The target is a KOW domain-containing protein.

Target sequence: MKYSKFVSSSRRKCRKAHFSASSGVLRKILSSPLSKELRAKYNVRSLPVRKGDEIKVARGTFKDKTGIVKSVFRRKGLVYFTTGTRYKINGNSVDVGVHPSKVYITKIFENKDRLDLIGRKAARRESYFTKKNSKSKCS

Starting nanobody, numbered sequentially along its chain: EVQLVESGGGLVQAGESLRLSCAASGSISYILYMGWYRQPPGKQREGVAAILRSGEVLYAESVKGRFAISKANAKNTVYLQMNSLRPEDTAVYYCKVRDVRGQYWGQGTQVTVSS

A model of the two together, with the target as the first chain:
Amino acid sequence: MKYSKFVSSSRRKCRKAHFSASSGVLRKILSSPLSKELRAKYNVRSLPVRKGDEIKVARGTFKDKTGIVKSVFRRKGLVYFTTGTRYKINGNSVDVGVHPSKVYITKIFENKDRLDLIGRKAARRESYFTKKNSKSKCS
Amino acid sequence: EVQLVESGGGLVQAGESLRLSCAASGSISYILYMGWYRQPPGKQREGVAAILRSGEVLYAESVKGRFAISKANAKNTVYLQMNSLRPEDTAVYYCKVRDVRGQYWGQGTQVTVSS
């Protein structure tokens, strides 16, 4: 019952405009939140998931499983990892994809480009330097 | 551990310039960025400038156009050239290095700008 009466302002129009204006929006780069340890270490909230990252499933059928990312399917918006399998009736195993929003990155695959991305995101977040890309909010 | 050695602070008059330097040494693994922060008297520490490995630089609005950050990669050293100093630039200036293993701060150097 107490879900809120905050929808009484023109909130619906704002949400509808977002959906309508983004009709050609493809699925975003598949990003997952970092673990608490990594967020403290790098001061970055999330990163695009890539092959070689270690993830832990936070919810869903594979909750609490960990594994190494095997592949990332942009079309499906799914991430496949080493421990994310199940068996078919015929005995063959099949990989089961998980949505990146349901997992945490617990270890990153480090290379020069990835570390440079981390540095850029961390510097802009920590240094209080202003960026002019905040027009995505209705405020 | 990473050790930061700062130099260049002092007392100057408004309109003058100072150059701060900060050399990082020790068990450096991979520097993500280096930068300068300052803490004015009675205020919270705030970011001043940062430089990424790529050479891209970031500045606070209050110092843009007056301050210039640069680095010498071979020495793991970052510099802050502070021109057209104002009394409101008075603060303790801190060097910071963000490495893949953690973040490290210098001891701070006092910069005082008299009118």
């Amino acid at each position: 019952m107490k879900y809120s009466k905050f929808v009484s302002s023109s909130r619906r129009k704002c949400r509808k405009a977002h959906f309508s204006a983004s009709s050609g929006v493809l699925r975003k780069i598949l990003s997952s939140p970092l673990s608490k340890e990594l967020r403290a270490k790098y001061n970055v909230r999330s990163l695009p998931v890539r092959k070689g990252d270690e993830i832990k499933v936070a919810r869903g059928t594979f909750k609490d499983k960990t594994g190494i990312v095997k592949s990332v399917f942009r079309r499906k918006g799914l991430v496949y990892f080493t421990t994310g399998t199940r068996y078919k009736i015929n005995g063959n195993s099949v990989d089961v994809g998980v949505h990146p929003s349901k997992v945490y990155i617990t270890k990153i695959f480090e290379n020069k480009d990835r570390l440079d991305l981390i540095g850029r995101k961390a510097a802009r977040r920590e240094s209080y330097f202003t960026k002019k890309n905040s027009k995505s909010k209705c405020s | 551990e990473v050790q930061l050695v700062e130099s260049g602070g002092g007392l100057v008059q408004a309109g003058e310039s100072l150059r701060l330097s900060c050399a990082a040494s020790g068990s450096i693994s991979y520097i993500l960025y280096m930068g300068w922060y300052r803490q004015p008297p009675g205020k919270q520490r705030e970011g001043v400038a940062a430089i990424l490995r790529s050479g891209e630089v970031l500045y606070a609005e209050s110092v843009k156009g007056r301050f210039a950050i640069s680095k010498a990669n071979a020495k793991n050293t970052v510099y802050l050239q502070m021109n057209s100093l104002r009394p409101e630039d008075t603060a303790v200036y801190y060097c910071k290095v963000r490495d893949v293993r953690g973040q490290y701060w210098g001891q701070g150097t006092q910069v005082t700008v008299s009118s």

All structures and outcomes here are predictions, with no measured affinities behind them.

## Step 1: Positions 33 and 53

What happens with Y33M in the binder's CDR1 loop and R53Y in CDR2?

Result: The variant ranks far lower than the starting design, our first baseline. Tyr33 had rested against the target's Gly119, Ala122 and Ala123 and hydrogen-bonded to its Glu126, while Arg53 only grazed its Asp116. No reliable binding pose emerges. Losing the tyrosine ring and hydroxyl may matter, but either mutation could be responsible.

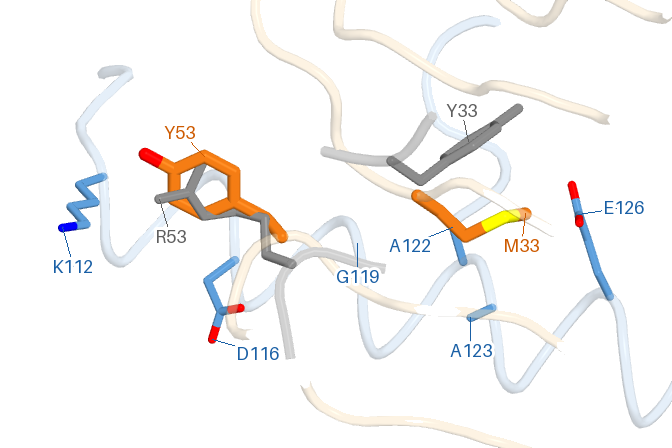
Y33M and R53Y, with old side chains in gray, new ones in orange and target residues, including Asp116 and Glu126, in blue. Here and below, any dashes link polar atoms that lie close in one sampled model; some don't hold up in repeat predictions, and the text doesn't count them.

## Step 2: Positions 58 and 100

How does the binder fare with two polar replacements, L58Q in CDR2 and V100D in CDR3?

Result: It ranks much lower, and its placement becomes uncertain. Leu58 had packed against the target's Ala123 and Arg124, and Val100 against its Leu115. Polar groups are costly to take out of water, so they probably suit these contacts poorly.

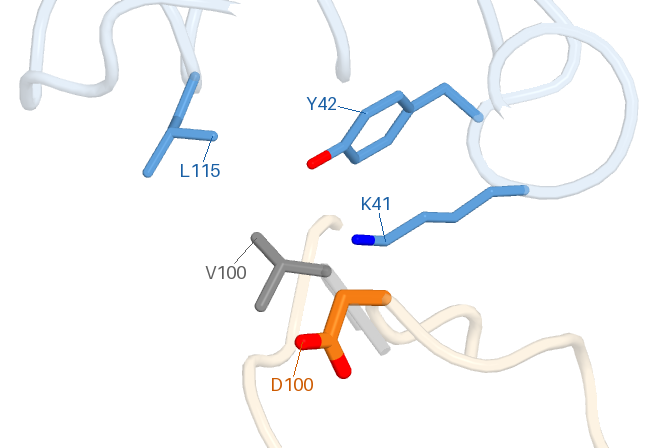
V100D beside the target's Lys41, Tyr42 and Leu115.

## Step 3: Positions 53 and 103

What if R53I removes an arginine from CDR2 while Q103R adds one to CDR3?

Result: This pair ranks far below the baseline, without a dependable pose. Arg53 and Gln103 had only brushed the target's Asp116 and Glu126, respectively, so the old contacts do not explain the drop.

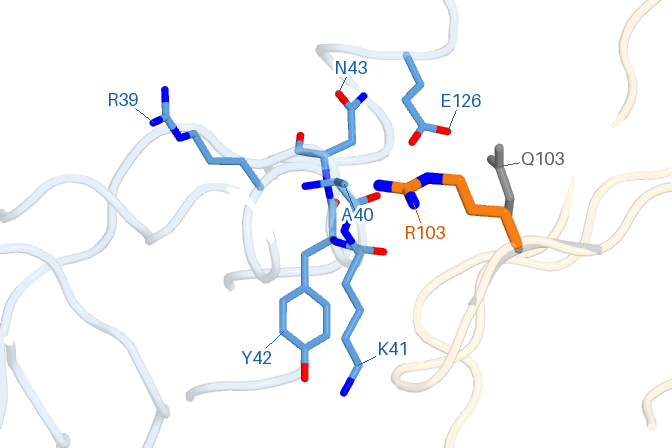
Q103R overlaid on the baseline pose, near the target's Lys41, Tyr42 and Glu126.

## Step 4: Positions 30 and 58

Y30L takes an aromatic ring out of CDR1, and L58F puts one into CDR2. How does the trade go?

Result: The design ranks lower. Leu30 keeps the packing against the target's Leu115 but has no hydroxyl to bond with its Asp116. Phe58 holds on to the target's Ala123 and loses Arg124. A new salt bridge from the binder's Arg53 to Asp116 apparently does not make up the difference.

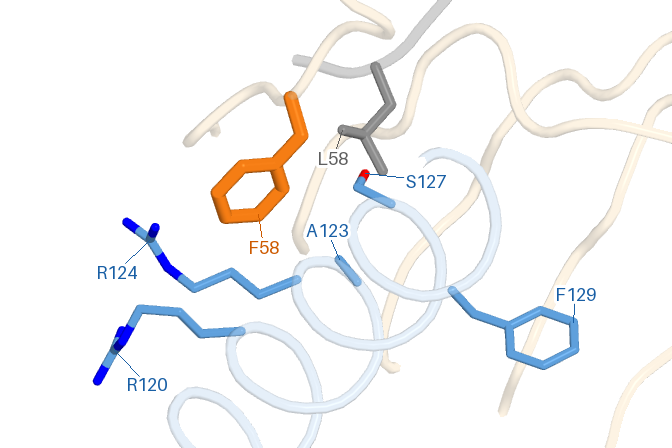
L58F with the target's Ala123, Arg124 and Phe129.

## Step 5: Positions 53 and 98

What comes of replacing two arginines, through R53N in CDR2 and R98H in CDR3?

Result: The variant ranks higher and becomes the baseline. His98 keeps the hydrogen bond to the backbone of the target's Lys41, gives up a salt bridge to its Glu126 and now lies against its Tyr42. Asn53, like the arginine before it, hardly touches the target's Asp116. A compact ring beside Tyr42 may be worth more than the salt bridge, though the two mutations cannot be separated.

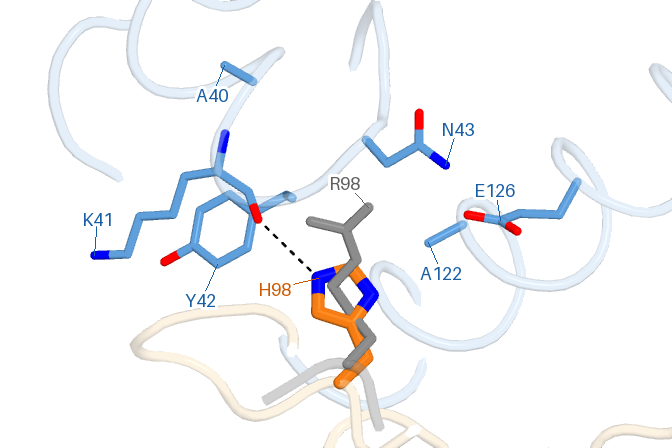
R98H among the target's Lys41, Tyr42 and Glu126.

## Step 6: Positions 33 and 54

Where do Y33N in CDR1 and S54D in CDR2 take the design?

Result: It ranks higher, and both mutations carry forward. Tyr33's packing along the target's Gly119, Ala122 and Ala123 gives way to a hydrogen bond from Asn33 to the Gly119 backbone. Glycine leaves a helix backbone accessible, which may suit a short polar side chain. Asp54 makes no lasting contact, but the binder's Arg45 and Glu46 now engage the target's Tyr128, so the gain has several possible sources.

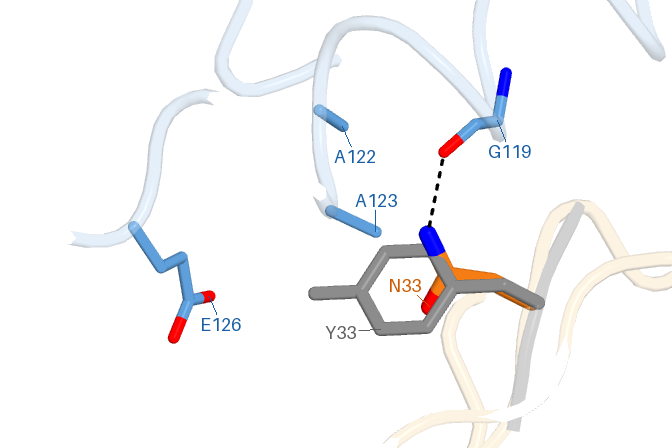
Y33N facing the target's Gly119, Ala122 and Ala123.

## Step 7: Positions 30 and 96

What follows from Y30I in CDR1 and the charge reversal K96E in CDR3?

Result: The ranking is far lower, with no trustworthy pose. Isoleucine cannot reproduce Tyr30's hydrogen bond to the target's Asp116. Lys96 had only skimmed the target's Glu126, but a glutamate there could repel it.

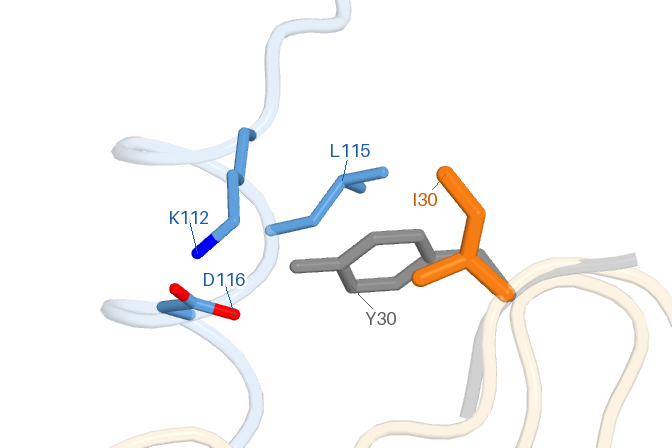
Y30I laid onto the baseline pose, with the target's Lys112, Leu115 and Asp116.

## Step 8: Positions 32 and 59

How does the binder respond to L32Y in CDR1 plus Y59L in CDR2?

Result: It ranks much lower and cannot be placed with confidence. Leu32 had nestled against the target's Tyr42 and Leu115, where a bulkier tyrosine may not fit. Tyr59 had made only glancing contact with the target's Tyr128, Phe129 and Thr130, although its loss could also contribute.

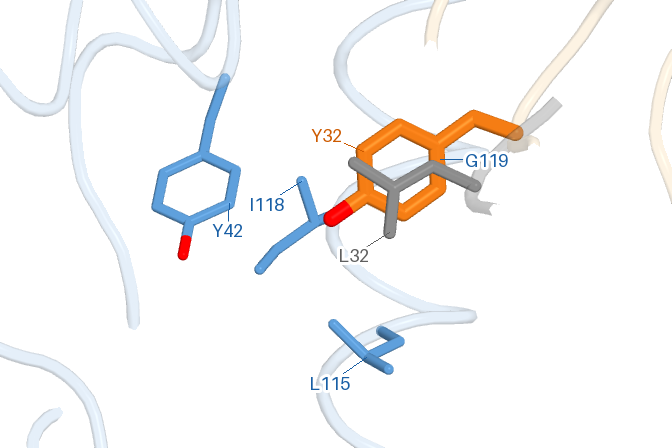
L32Y near the target's Tyr42, Leu115 and Ile118.

## Step 9: Positions 58 and 59

What do the neighboring CDR2 mutations L58W and Y59V do?

Result: Together they rank far below the baseline. Leu58 had covered the target's Ala123, Arg124 and Phe129, whereas Trp58 packs against and hydrogen-bonds to its Ser127. Val59 has no steady partner. The binder also loses its Arg45 and Glu46 contacts with the target's Tyr128, and its Ala50 contact with Phe129. The new bond seems a poor exchange for all that.

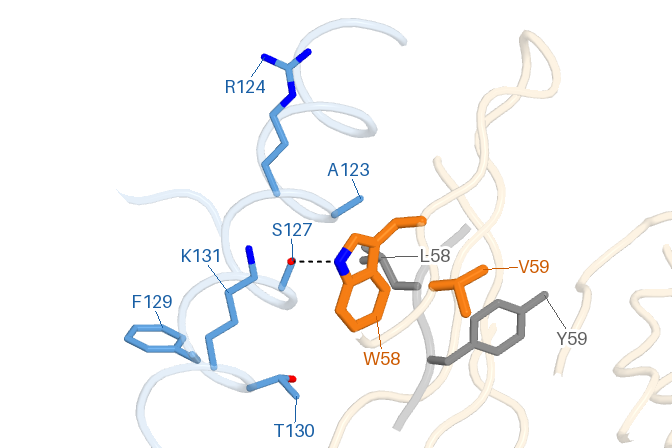
L58W and Y59V with the target's Ala123, Arg124, Ser127 and Phe129.

## Step 10: Positions 32 and 98

What about a flexible methionine in CDR1, L32M, with a larger ring in CDR3, H98W?

Result: The variant ranks far lower, and its binding mode is unresolved. Leu32 and His98 had both leaned on the target's Tyr42. Tryptophan may crowd that shared spot or break the bond to the target's Lys41 backbone, and methionine may fit less snugly than leucine.

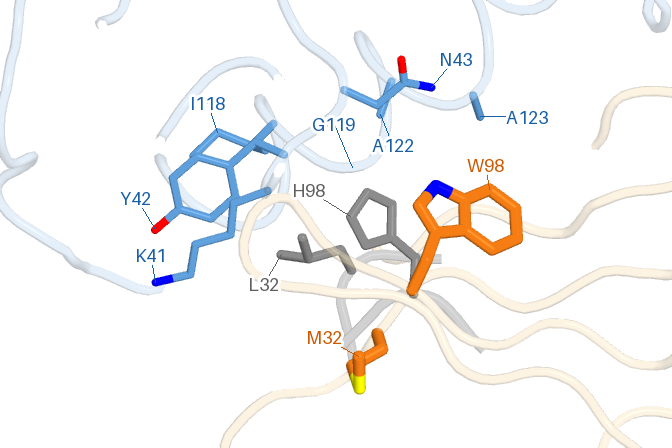
H98W and L32M superimposed on the baseline pose, around the target's Lys41, Tyr42 and Ile118.

## Step 11: Positions 53 and 98

Suppose N53Q lengthens a CDR2 side chain and H98R restores the CDR3 arginine. What then?

Result: The design ranks much lower. In the baseline, Asn53 now hydrogen-bonds to the target's Asp116, while Gln53 merely rests against it. Arg98 regains its salt bridge to the target's Glu126 but leaves Lys41 and Tyr42, and the binder's Arg45 and Glu46 lose the target's Tyr128. As in step 5, the salt bridge appears less valuable than the alternative contacts.

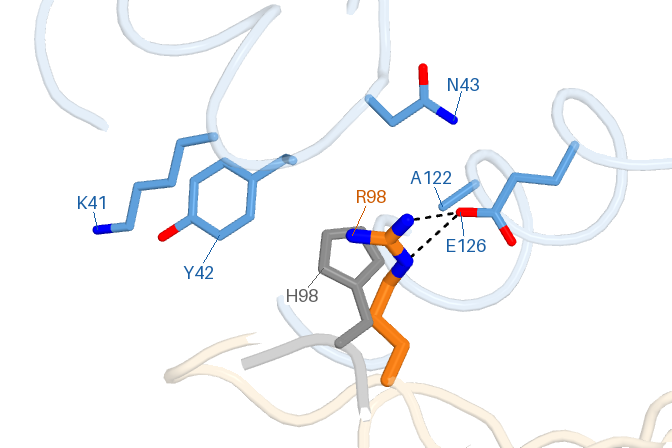
H98R alongside the target's Lys41, Tyr42 and Glu126.

## Step 12: Positions 30 and 56

How do Y30T in CDR1 and E56R in CDR2 compare with the baseline?

Result: They rank far lower, leaving no convincing pose. Glu56 had formed a salt bridge with the target's Arg124, so an arginine here probably turns attraction into repulsion. Threonine may also be too short to replace Tyr30 against the target's Leu115 and Asp116.

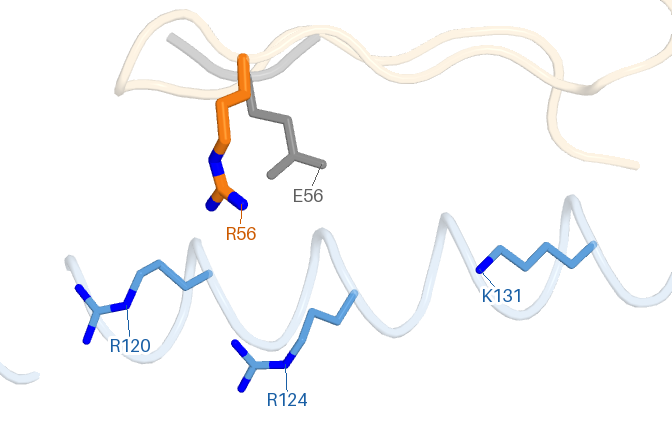
E56R near the target's Arg120, Arg124 and Lys131.

## Step 13: Positions 30 and 32

What is the effect of shrinking two CDR1 side chains with Y30S and L32V?

Result: A much lower ranking follows, and the pose is uncertain. Both original residues had touched the target's Leu115, with Tyr30 also bonding to its Asp116 and Leu32 meeting its Tyr42. The smaller pair likely leaves this patch poorly covered.

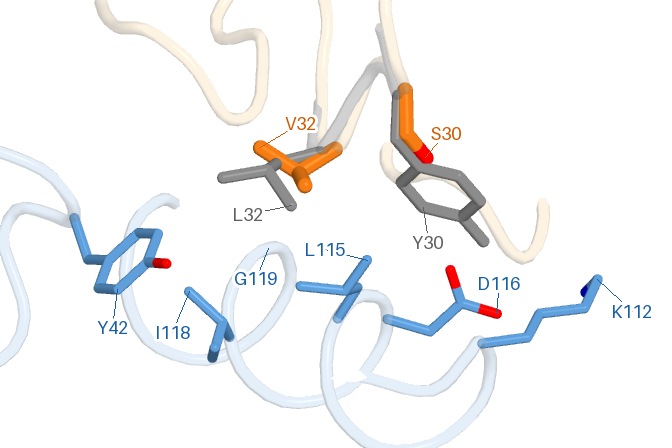
L32V and Y30S placed on the baseline pose, by the target's Tyr42, Leu115 and Asp116.

## Step 14: Positions 50 and 102

What does added bulk do, with A50W in CDR2 and G102A in CDR3?

Result: The variant ranks higher and takes over as the baseline. Ala50 had touched the target's Phe129, whereas Trp50 spreads across its Ala123, Glu126 and Ser127. The pose shifts: the binder's Asp54 gains a salt bridge to the target's Arg120, and its Gln103 a hydrogen bond to the target's Lys41 backbone, while contacts with Tyr128 and Phe129 fall away. Ala102 has no stable contact, so the broad tryptophan ring is a plausible cause, but it is not tested alone.

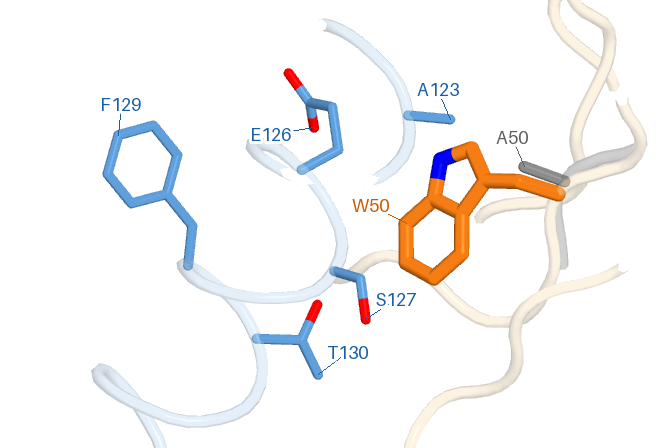
A50W with the target's Ala123, Glu126, Ser127 and Phe129.

## Step 15: Positions 30 and 32

On this baseline, how does CDR1 take Y30S combined with L32I?

Result: The design ranks far lower. Ile32 keeps the target's Tyr42 and Leu115 and adds its Ile118 and Gly119, and the binder's Lys96 gains a salt bridge to the target's Glu126. Ser30, however, scarcely reaches Leu115 and loses tyrosine's contacts with the target's Lys112 and Asp116. Those losses seem to outweigh the gains.

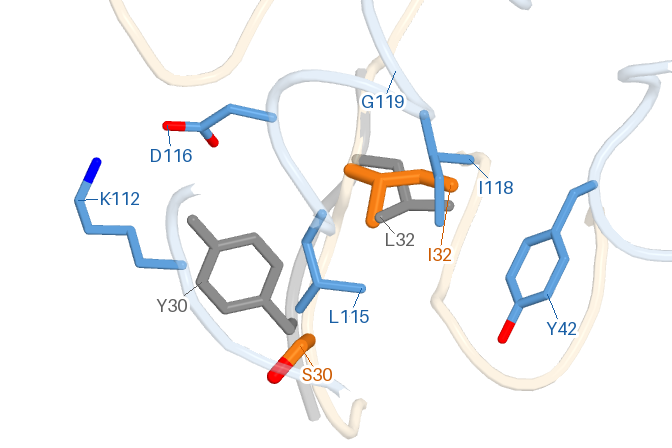
L32I and Y30S among the target's Tyr42, Lys112, Leu115 and Asp116.

## Step 16: Positions 53 and 101

Where does the design land with N53Y in CDR2 and R101S in CDR3?

Result: It ranks lower. Tyr53 lies against the target's Asp116 without the hydrogen bond that Asn53 made. Position 101 only brushes the target's Lys41 either way, but the binder's Gln103 loses its bond to that residue's backbone. The missing hydrogen bonds may account for the decline.

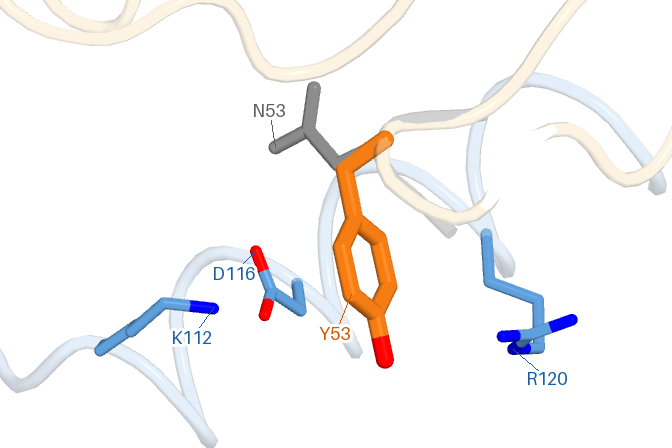
N53Y beside the target's Lys112, Asp116 and Arg120.

## The final design

The best design comes from step 14 and carries Y33N, A50W, R53N, S54D, R98H and G102A. It ranks far higher than the start, and its interface is predicted with confidence.

Final sequence: EVQLVESGGGLVQAGESLRLSCAASGSISYILNMGWYRQPPGKQREGVAWILNDGEVLYAESVKGRFAISKANAKNTVYLQMNSLRPEDTAVYYCKVHDVRAQYWGQGTQVTVSS

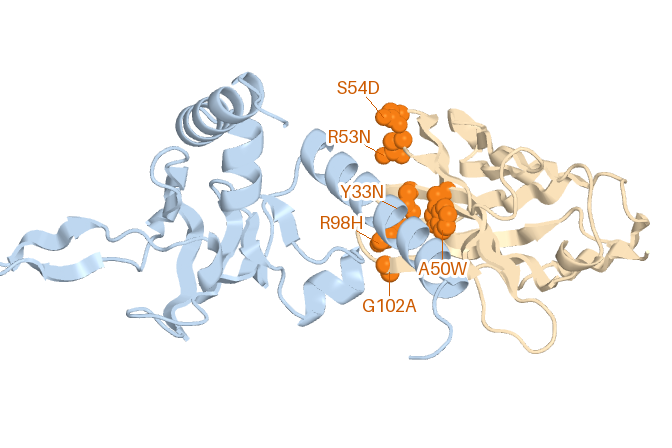
The final complex, with the target in pale blue, the binder in pale orange and side chains that differ from the start as orange spheres.

## What this target wants

The predictions favor a binder that covers the target's helical face from Lys112 to Ser127 while also holding its Lys41 and Tyr42. Because mutations come in pairs, preferences at single positions are inferences.

The target's Tyr42 and Leu115 suit nonpolar partners, supplied by the binder's Leu32 and Val100. Tyr30 adds a ring against Leu115 and a hydrogen bond to the target's Asp116, and every variant lacking it ranks lower. Farther along, the binder's broad Trp50 and aliphatic Leu58 cover the surface around the target's Ala123, while Leu52 rests on its Arg120.

Compact polar side chains are favored where they can hydrogen-bond: Asn33 to the target's Gly119 backbone, Asn53 to its Asp116 and His98 to its Lys41 backbone. The binder's Gln103 and framework Tyr37 add further bonds, and its acidic Asp54 and Glu56 complement the target's Arg120 and Arg124.

The predictions argue against shrinking binder position 30, putting an aromatic ring at 32 or 58, enlarging Asn53 or His98, making 58 and 100 polar, or reversing the charge at 56 or 96. A new salt bridge is not enough when existing packing and hydrogen bonds are lost along with it.